# Fitting a nanobody to a DUF4240 protein

An aspartate sits beside a patch of leucines on a mostly helical, arginine-rich face of the target, a DUF4240 domain-containing protein from Streptosporangiaceae.

Target sequence: MTDSLAGYLRARARWRLDRVQRKDGGWNARCALALLDAAAYAQTLPEDDPLVVALEEAGCFGPYGFGDFEPGEAAAKLIDFWQDGEPWELLTAIAPVARGDSVPSRQ

Starting nanobody: QVQLVESGGGLVQAGGSLRLSCAASGRINSDYLMAWFRRAPGKEREFVAAIVGRDGGAYYTDSVKGRFTISRDHAKNTVSLQMNSLRPEDTAVYYCAAFARRPDPNGNYGSWGQGTRVTVSA

Here is the predicted structure of the unmutated complex.
Amino acid sequence: MTDSLAGYLRARARWRLDRVQRKDGGWNARCALALLDAAAYAQTLPEDDPLVVALEEAGCFGPYGFGDFEPGEAAAKLIDFWQDGEPWELLTAIAPVARGDSVPSRQ
Amino acid sequence: QVQLVESGGGLVQAGGSLRLSCAASGRINSDYLMAWFRRAPGKEREFVAAIVGRDGGAYYTDSVKGRFTISRDHAKNTVSLQMNSLRPEDTAVYYCAAFARRPDPNGNYGSWGQGTRVTVSA
């Protein structure tokens, strides 16, 4: 779980770094910095950490918790525009936002 | 306000090594992202390497992983890029950049050096 979460965050940071321009005022790089910090922090967490458990319960690792990290549309947007705060603040914010995206539709 | 000055660029044969250095004038703390970017002739600027956060974790673009090493000396306010096993496609102007968590008074998060040229001959 923590490895795929960190991999996702690093991939989005890389996407930001690829878009760095002098005229963006450093904004893309700042978003990347925040995501790289969050990725490093995530890899320090045991799989039973409350932050990781909350993400699993929100369905971010598939319906049975064996999938790679997938935040859903709203949480993906939160991640892509994260630019301020501590790494644990981002990880704490993902689950509530993903639960909004993860509410099951009627079948 | 942080000023960045790169050094260590030059001409080197393929398979050779260079060490780039970036000196910062001003306070750089553990909250800064320090990074190297490069621009090859006729190409867009691309990310090369970053050293991030409180633990000094390093991140690399795939084409340089295993060949380049970014390092940071907090006491000297410097970041270095050790470039080994150089290839002609590494030929570029290399830019040092530093990005803060907080904007400066003008709303900018980042500072850039003027660049140092690296040419790798076949």

All structures and binding effects here are computed, not measured. Each variant is compared with the reference, the best design so far. Swaps are always in the binder, and numbering runs sequentially along each chain rather than by an antibody scheme.

## p.Leu33Val, p.Phe99Ile, p.Arg101Lys

Binder Leu33 in CDR1 meets the target's own Leu33. In CDR3, Phe99 lies against target Gly26 and Ala29, while Arg101 forms a salt bridge with target Asp37 and a hydrogen bond to the Gly85 backbone. What do smaller side chains do here?

Predicted affinity is lower. No reliable binding pose emerges, perhaps because these contacts depend on shape as well as hydrophobicity and charge.

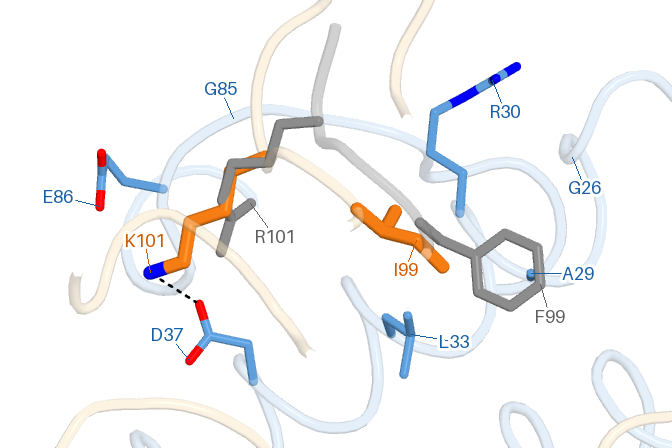
Swaps p.Arg101Lys and p.Phe99Ile near target Ala29 and Asp37, with old side chains gray, new ones orange and target residues blue. Each close-up shows one of several predicted models, with close polar atoms joined by dashes; the discussion ignores those that don't recur across predictions.

## p.Asp31Leu, p.Phe99Met, p.Tyr109Thr

What if CDR1's Asp31, which grazes target Leu33, becomes leucine, while CDR3 gives up the rings of Phe99, on target Gly26 and Ala29, and Tyr109, on target Arg30?

The variant is expected to be a weaker binder. Its placement is uncertain, and lost aromatic packing is a plausible cause.

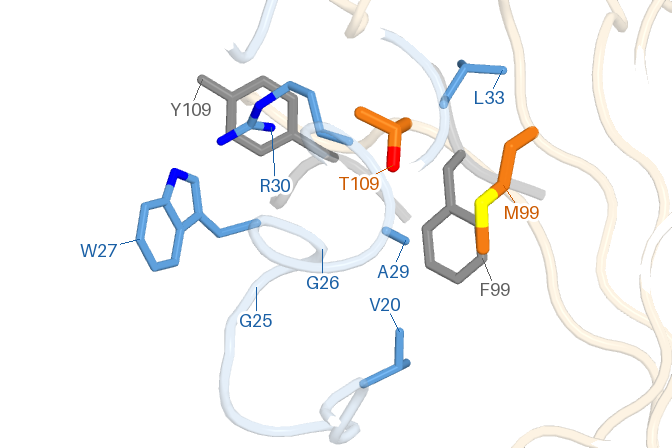
Swaps p.Tyr109Thr and p.Phe99Met near target Gly26, Ala29 and Arg30.

## p.Leu33Glu, p.Phe99Leu, p.Arg101Ser

What happens with glutamate facing target Leu33, leucine replacing the ring on target Gly26 and Ala29, and serine replacing target Asp37's partner?

These swaps are predicted to destabilize the complex. The pose is unresolved, but a charge probably suits the leucine patch poorly, and serine cannot form a salt bridge.

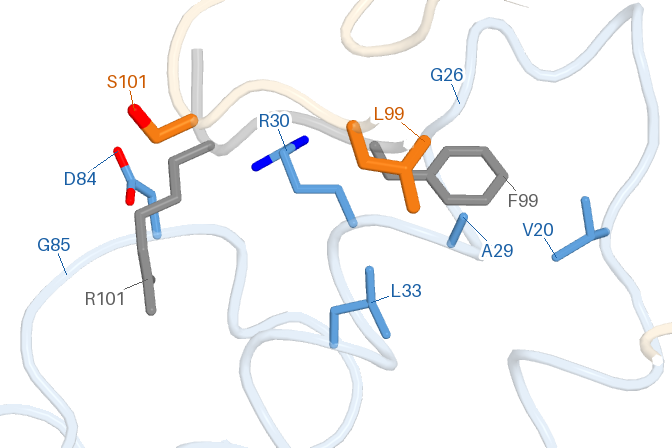
Swaps p.Phe99Leu and p.Arg101Ser near target Ala29, Leu33 and Gly85.

## p.Leu33Val, p.Arg54Lys, p.Phe99Leu

Suppose binder Arg101 stays, the side chains on target Leu33, Gly26 and Ala29 shrink, and CDR2's Arg54, which has no steady partner, becomes lysine?

This is a poorer predicted binder. It finds no dependable pose, suggesting that keeping Arg101 cannot make up for reduced nonpolar packing.

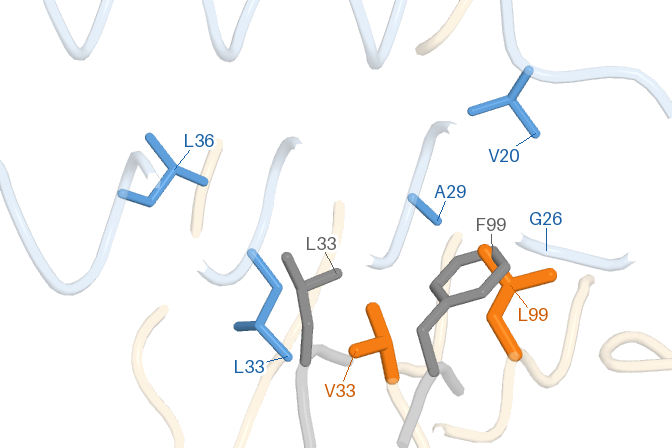
Swaps p.Phe99Leu and p.Leu33Val near target Gly26, Ala29 and Leu33.

## p.Leu33Met, p.Arg54Ile, p.Tyr109Val

How does the binder fare with methionine opposite target Leu33, isoleucine for the unengaged Arg54, and valine for the tyrosine on target Arg30?

Predicted affinity is about the same, so the reference stays. Flexible Met33 reaches target Leu17, Ala29 and Leu33, whereas Val109 only brushes target Gly25 and Gly26. A gain and a loss may cancel.

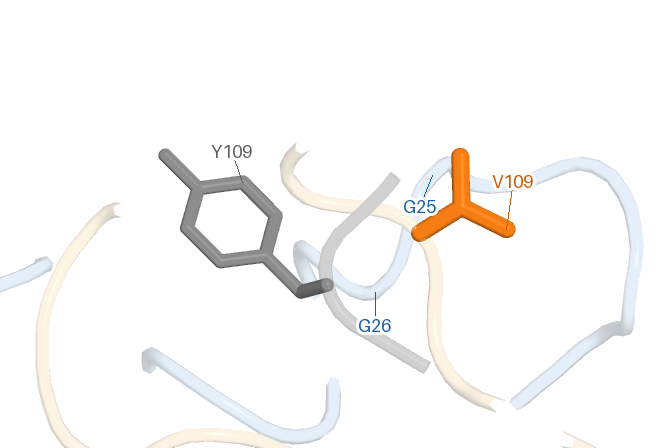
Swap p.Tyr109Val near target Gly25 and Gly26, with the old binder overlaid on the new pose.

## p.Tyr59Asn, p.Arg102Tyr, p.Tyr109Leu

CDR2's Tyr59 rests on target Leu36, Tyr109 rests on target Arg30, and CDR3's Arg102 has no lasting contact. What follows from swapping all three?

The modelled interface is about as good as before, and the reference stands. Asn59 meets target Arg14, Leu109 lies against target Gly26, Trp27 and Arg30, and Tyr102 stays unengaged. Both original tyrosines therefore seem replaceable.

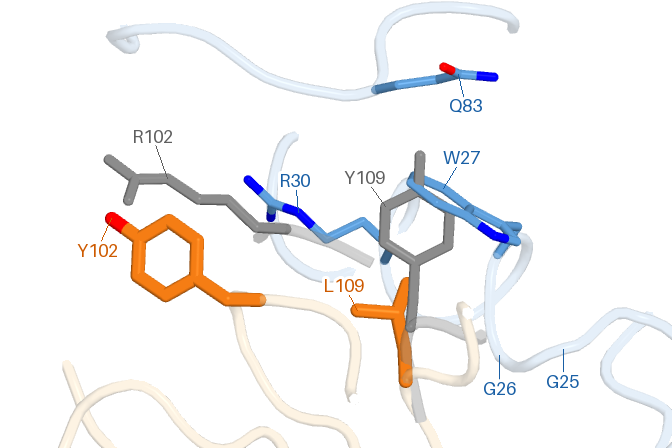
Swaps p.Tyr109Leu and p.Arg102Tyr near target Trp27, Arg30 and Gln83.

## p.Leu33Phe, p.Arg101Met, p.Arg102Lys

What about a ring against target Leu33, methionine for the arginine on target Asp37, and lysine for the free Arg102?

A weaker binder is expected. With no trustworthy pose, the removed salt bridge and crowding at the leucine patch are only possible explanations.

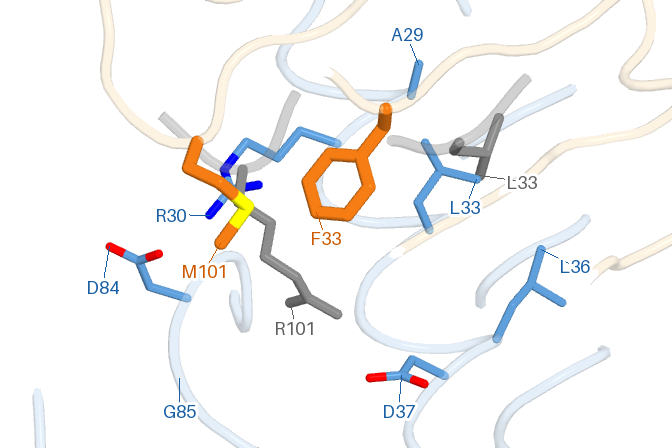
Swaps p.Arg101Met and p.Leu33Phe near target Leu33 and Asp37.

## p.Asp31Ser, p.Tyr59Trp, p.Arg101Lys

Binder Asp31 skims target Leu33, Tyr59 covers target Leu36, and Arg101 pairs with target Asp37. How do serine, tryptophan and lysine compare?

The modelled interface deteriorates, leaving the pose in doubt. Lysine may not reproduce arginine's spread of hydrogen bonds, though the bulky tryptophan could also be responsible.

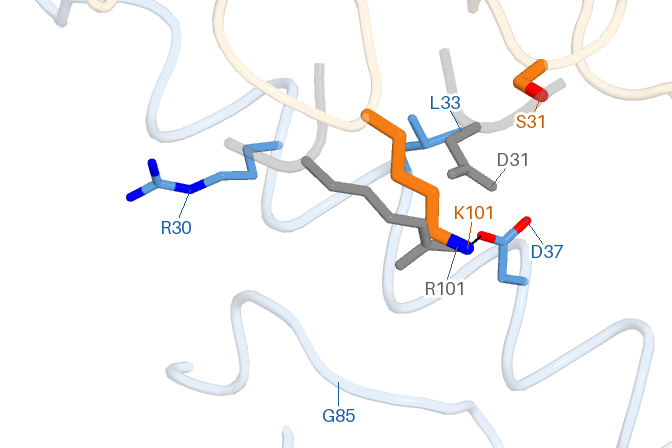
Swaps p.Arg101Lys and p.Asp31Ser near target Leu33, Asp37 and Gly85.

## p.Arg54Asn, p.Ala100Asp, p.Asn108Tyr

What comes of changing Arg54 in CDR2 and Ala100 and Asn108 in CDR3, none of which consistently touches the target?

Predicted affinity drops, and no clear pose forms. The original contacts do not explain this, although an acid between binder Phe99 and Arg101 might disturb their loop.

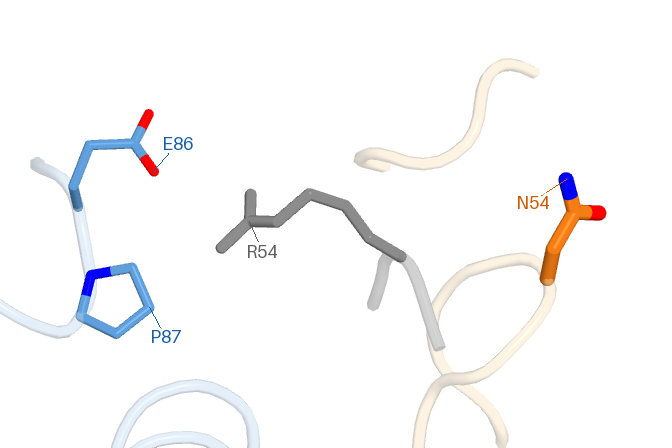
Swap p.Arg54Asn near target Glu86 and Pro87, with the variant overlaid on the earlier pose.

## p.Ser30Asp, p.Asp31Asn, p.Asp55Asn

Of CDR1's Ser30 and Asp31 and CDR2's Asp55, only Asp31 reaches the target, lightly, at Leu33. What if one acid is added and two become amides?

The variant is expected to be a stronger binder and becomes the reference. Asn55 hydrogen-bonds to target Asp37 and rests on Ala40, and binder Phe99 gains target Val20. Asp30 remains free, and Asn31 keeps the light touch. Removing a negative charge near target Asp37 plausibly helps, but that swap is not tested alone.

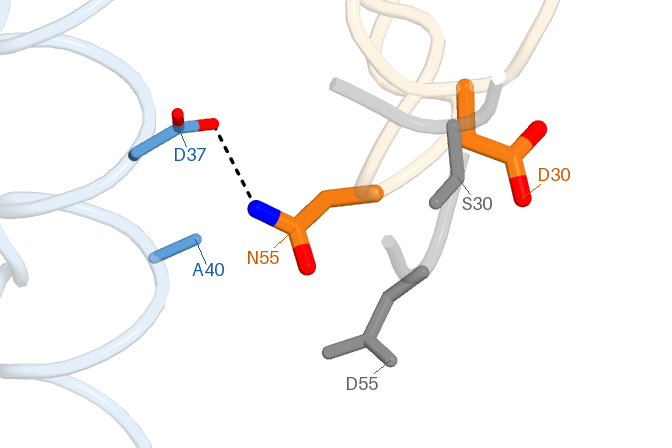
Swaps p.Asp55Asn and p.Ser30Asp with target Asp37 and Ala40.

## p.Gly56Asp, p.Pro103Ala, p.Asn108Ser

CDR2's Gly56 and CDR3's Pro103 and Asn108 lack steady target partners. What do aspartate, alanine and serine bring?

Predicted affinity hardly moves, and the reference is kept. Only Ser108 reaches the target, grazing Gly25, while binder Asn55 loses its packing on target Ala40. These changes appear peripheral.

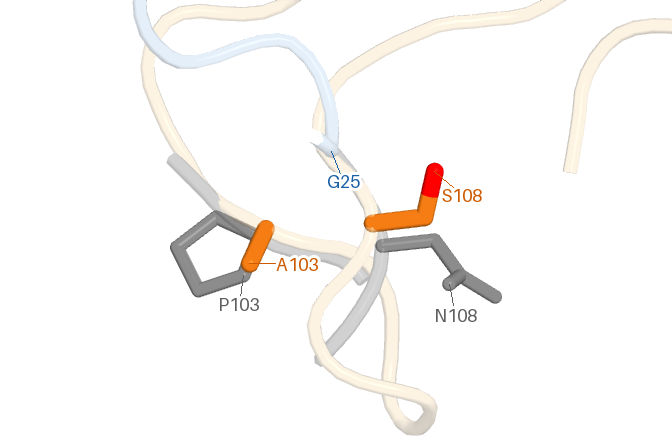
Swaps p.Asn108Ser and p.Pro103Ala with target Gly25.

## p.Gly53Leu, p.Pro103Ala, p.Asn108Ser

And if the same CDR3 swaps accompany leucine at Gly53, another CDR2 position without a steady contact?

Predicted affinity is far higher, and all three swaps enter the reference. Contacts do not explain it: Leu53 and Ala103 have no steady partners, Ser108 skims target Gly25, and the packing of Asn55 on target Ala40 and Phe99 on target Val20 is lost. Comparison with the previous variant points to Leu53, which may restrict a loop that glycine leaves flexible.

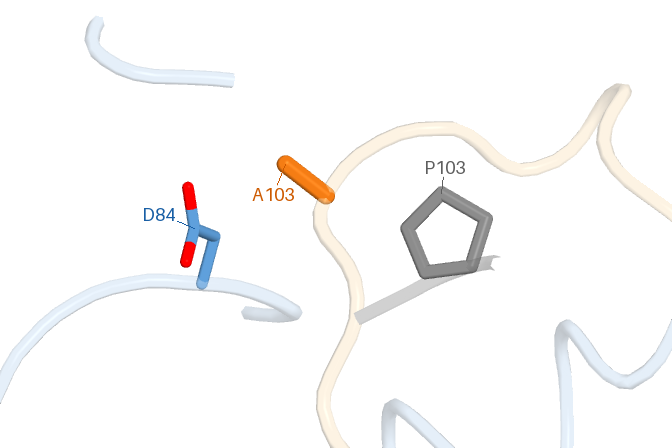
Swap p.Pro103Ala near target Asp84, with the old binder overlaid on the new pose.

## p.Ala103His, p.Pro105Thr, p.Tyr109Trp

Binder Tyr109 now only brushes target Gly25. What happens when its ring grows and CDR3's unengaged Ala103 and Pro105 turn polar?

This is a comparable predicted binder, and the reference stays. Trp109 lies against target Gly25 and Arg30, while His103 and Thr105 remain free, so extra packing here seems to add little.

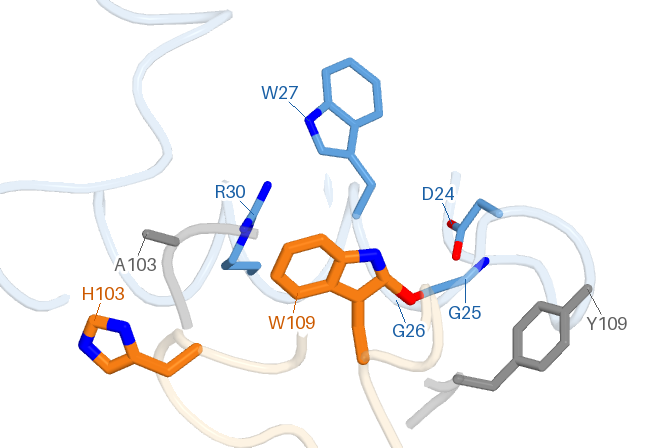
Swaps p.Tyr109Trp and p.Ala103His near target Gly25 and Arg30, with the old binder overlaid on the new pose.

## p.Asn31Val, p.Arg102Tyr, p.Ala103Thr

What if binder Asn31, at the edge of target Leu33, becomes valine, and the unengaged Arg102 and Ala103 become tyrosine and threonine?

The swaps are predicted to destabilize the complex greatly. No convincing pose remains to show why, though branched valine and threonine might reshape their loops.

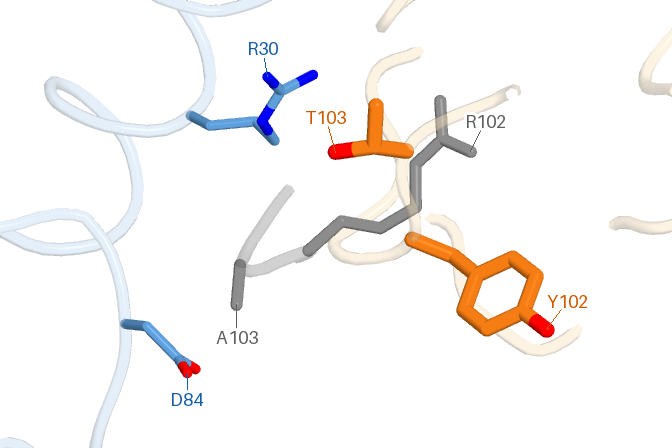
Swaps p.Ala103Thr and p.Arg102Tyr near target Arg30 and Asp84, with the variant overlaid on the earlier pose.

## p.Leu33Trp, p.Arg102Glu, p.Asp104Trp

How does tryptophan serve in place of the leucine on target Leu33, alongside swaps at CDR3's unengaged Arg102 and Asp104?

A far weaker binder is expected. Trp33 meets target Leu33 and Asp37, but the pose shifts. Binder Phe99 gains target Leu33, while framework Phe47 loses target Arg14 and CDR2's Val52 loses target Leu33 and Leu36. The large ring may displace its neighbours.

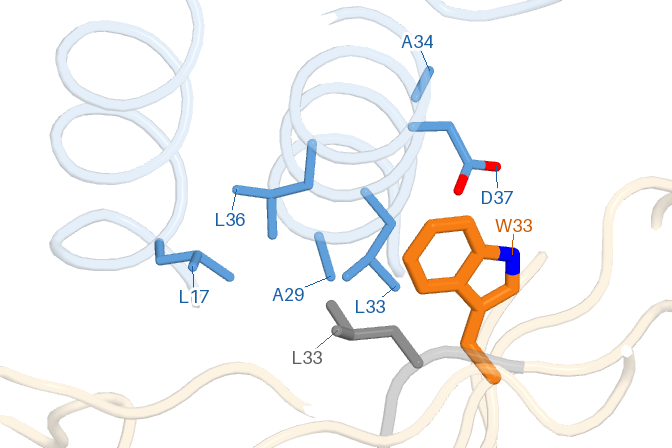
Swap p.Leu33Trp near target Leu33, Leu36 and Asp37.

## p.Leu33Tyr, p.Ala103Asn, p.Pro105Val

What about tyrosine opposite target Leu33, with asparagine and valine for CDR3's free Ala103 and Pro105?

The modelled interface deteriorates sharply, despite new contacts. Tyr33 touches target Leu33 and Ala34 and hydrogen-bonds to Asp37, Asn103 engages target Arg30 and Asp84, and binder Arg54 pairs with target Glu86. Yet the pose shifts again, with the same losses at binder Phe47 and Val52, suggesting that added polar bonds cannot replace that packing.

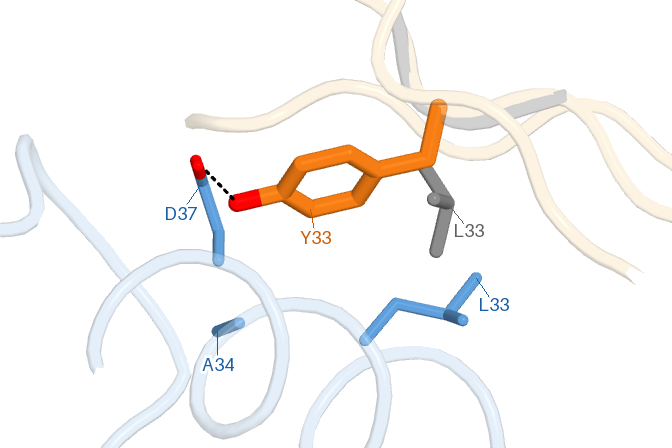
Swap p.Leu33Tyr near target Leu33, Ala34 and Asp37, with the old binder overlaid on the new pose.

## What does this target want?

The best design carries p.Ser30Asp, p.Asp31Asn, p.Gly53Leu, p.Asp55Asn, p.Pro103Ala and p.Asn108Ser. It is a far better predicted binder than the start, with an interface modelled at moderate confidence.

Final sequence: QVQLVESGGGLVQAGGSLRLSCAASGRINDNYLMAWFRRAPGKEREFVAAIVLRNGGAYYTDSVKGRFTISRDHAKNTVSLQMNSLRPEDTAVYYCAAFARRADPNGSYGSWGQGTRVTVSA

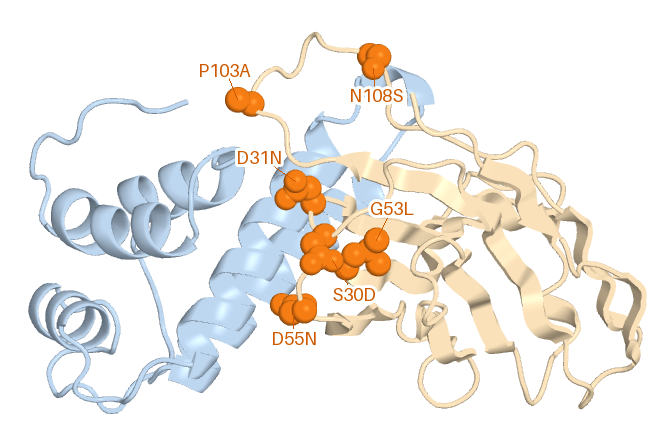
The final complex, with the target pale blue, the binder pale orange and changed side chains as orange spheres.

The predictions favor medium-sized nonpolar side chains at binder Leu33 and Val52 against the target's leucine patch, and a flat ring at Phe99 over target Gly26 and Ala29. The framework contributes too: Phe37 and Trp112 cover target Val20, Phe47 meets target Arg14 and Leu17, and Thr61 hydrogen-bonds to that arginine.

Around target Asp37, they favor binder Arg101 and Arg54, both salt-bridged to it in the final model, with neutral Asn55 and Leu53 in the CDR2 loop. Binder positions 59 and 109 appear more forgiving. Because swaps come in groups, each preference is an inference, but the predictions argue against rings at binder position 33, replacing Phe99 or Arg101, and adding contacts at the expense of the pose.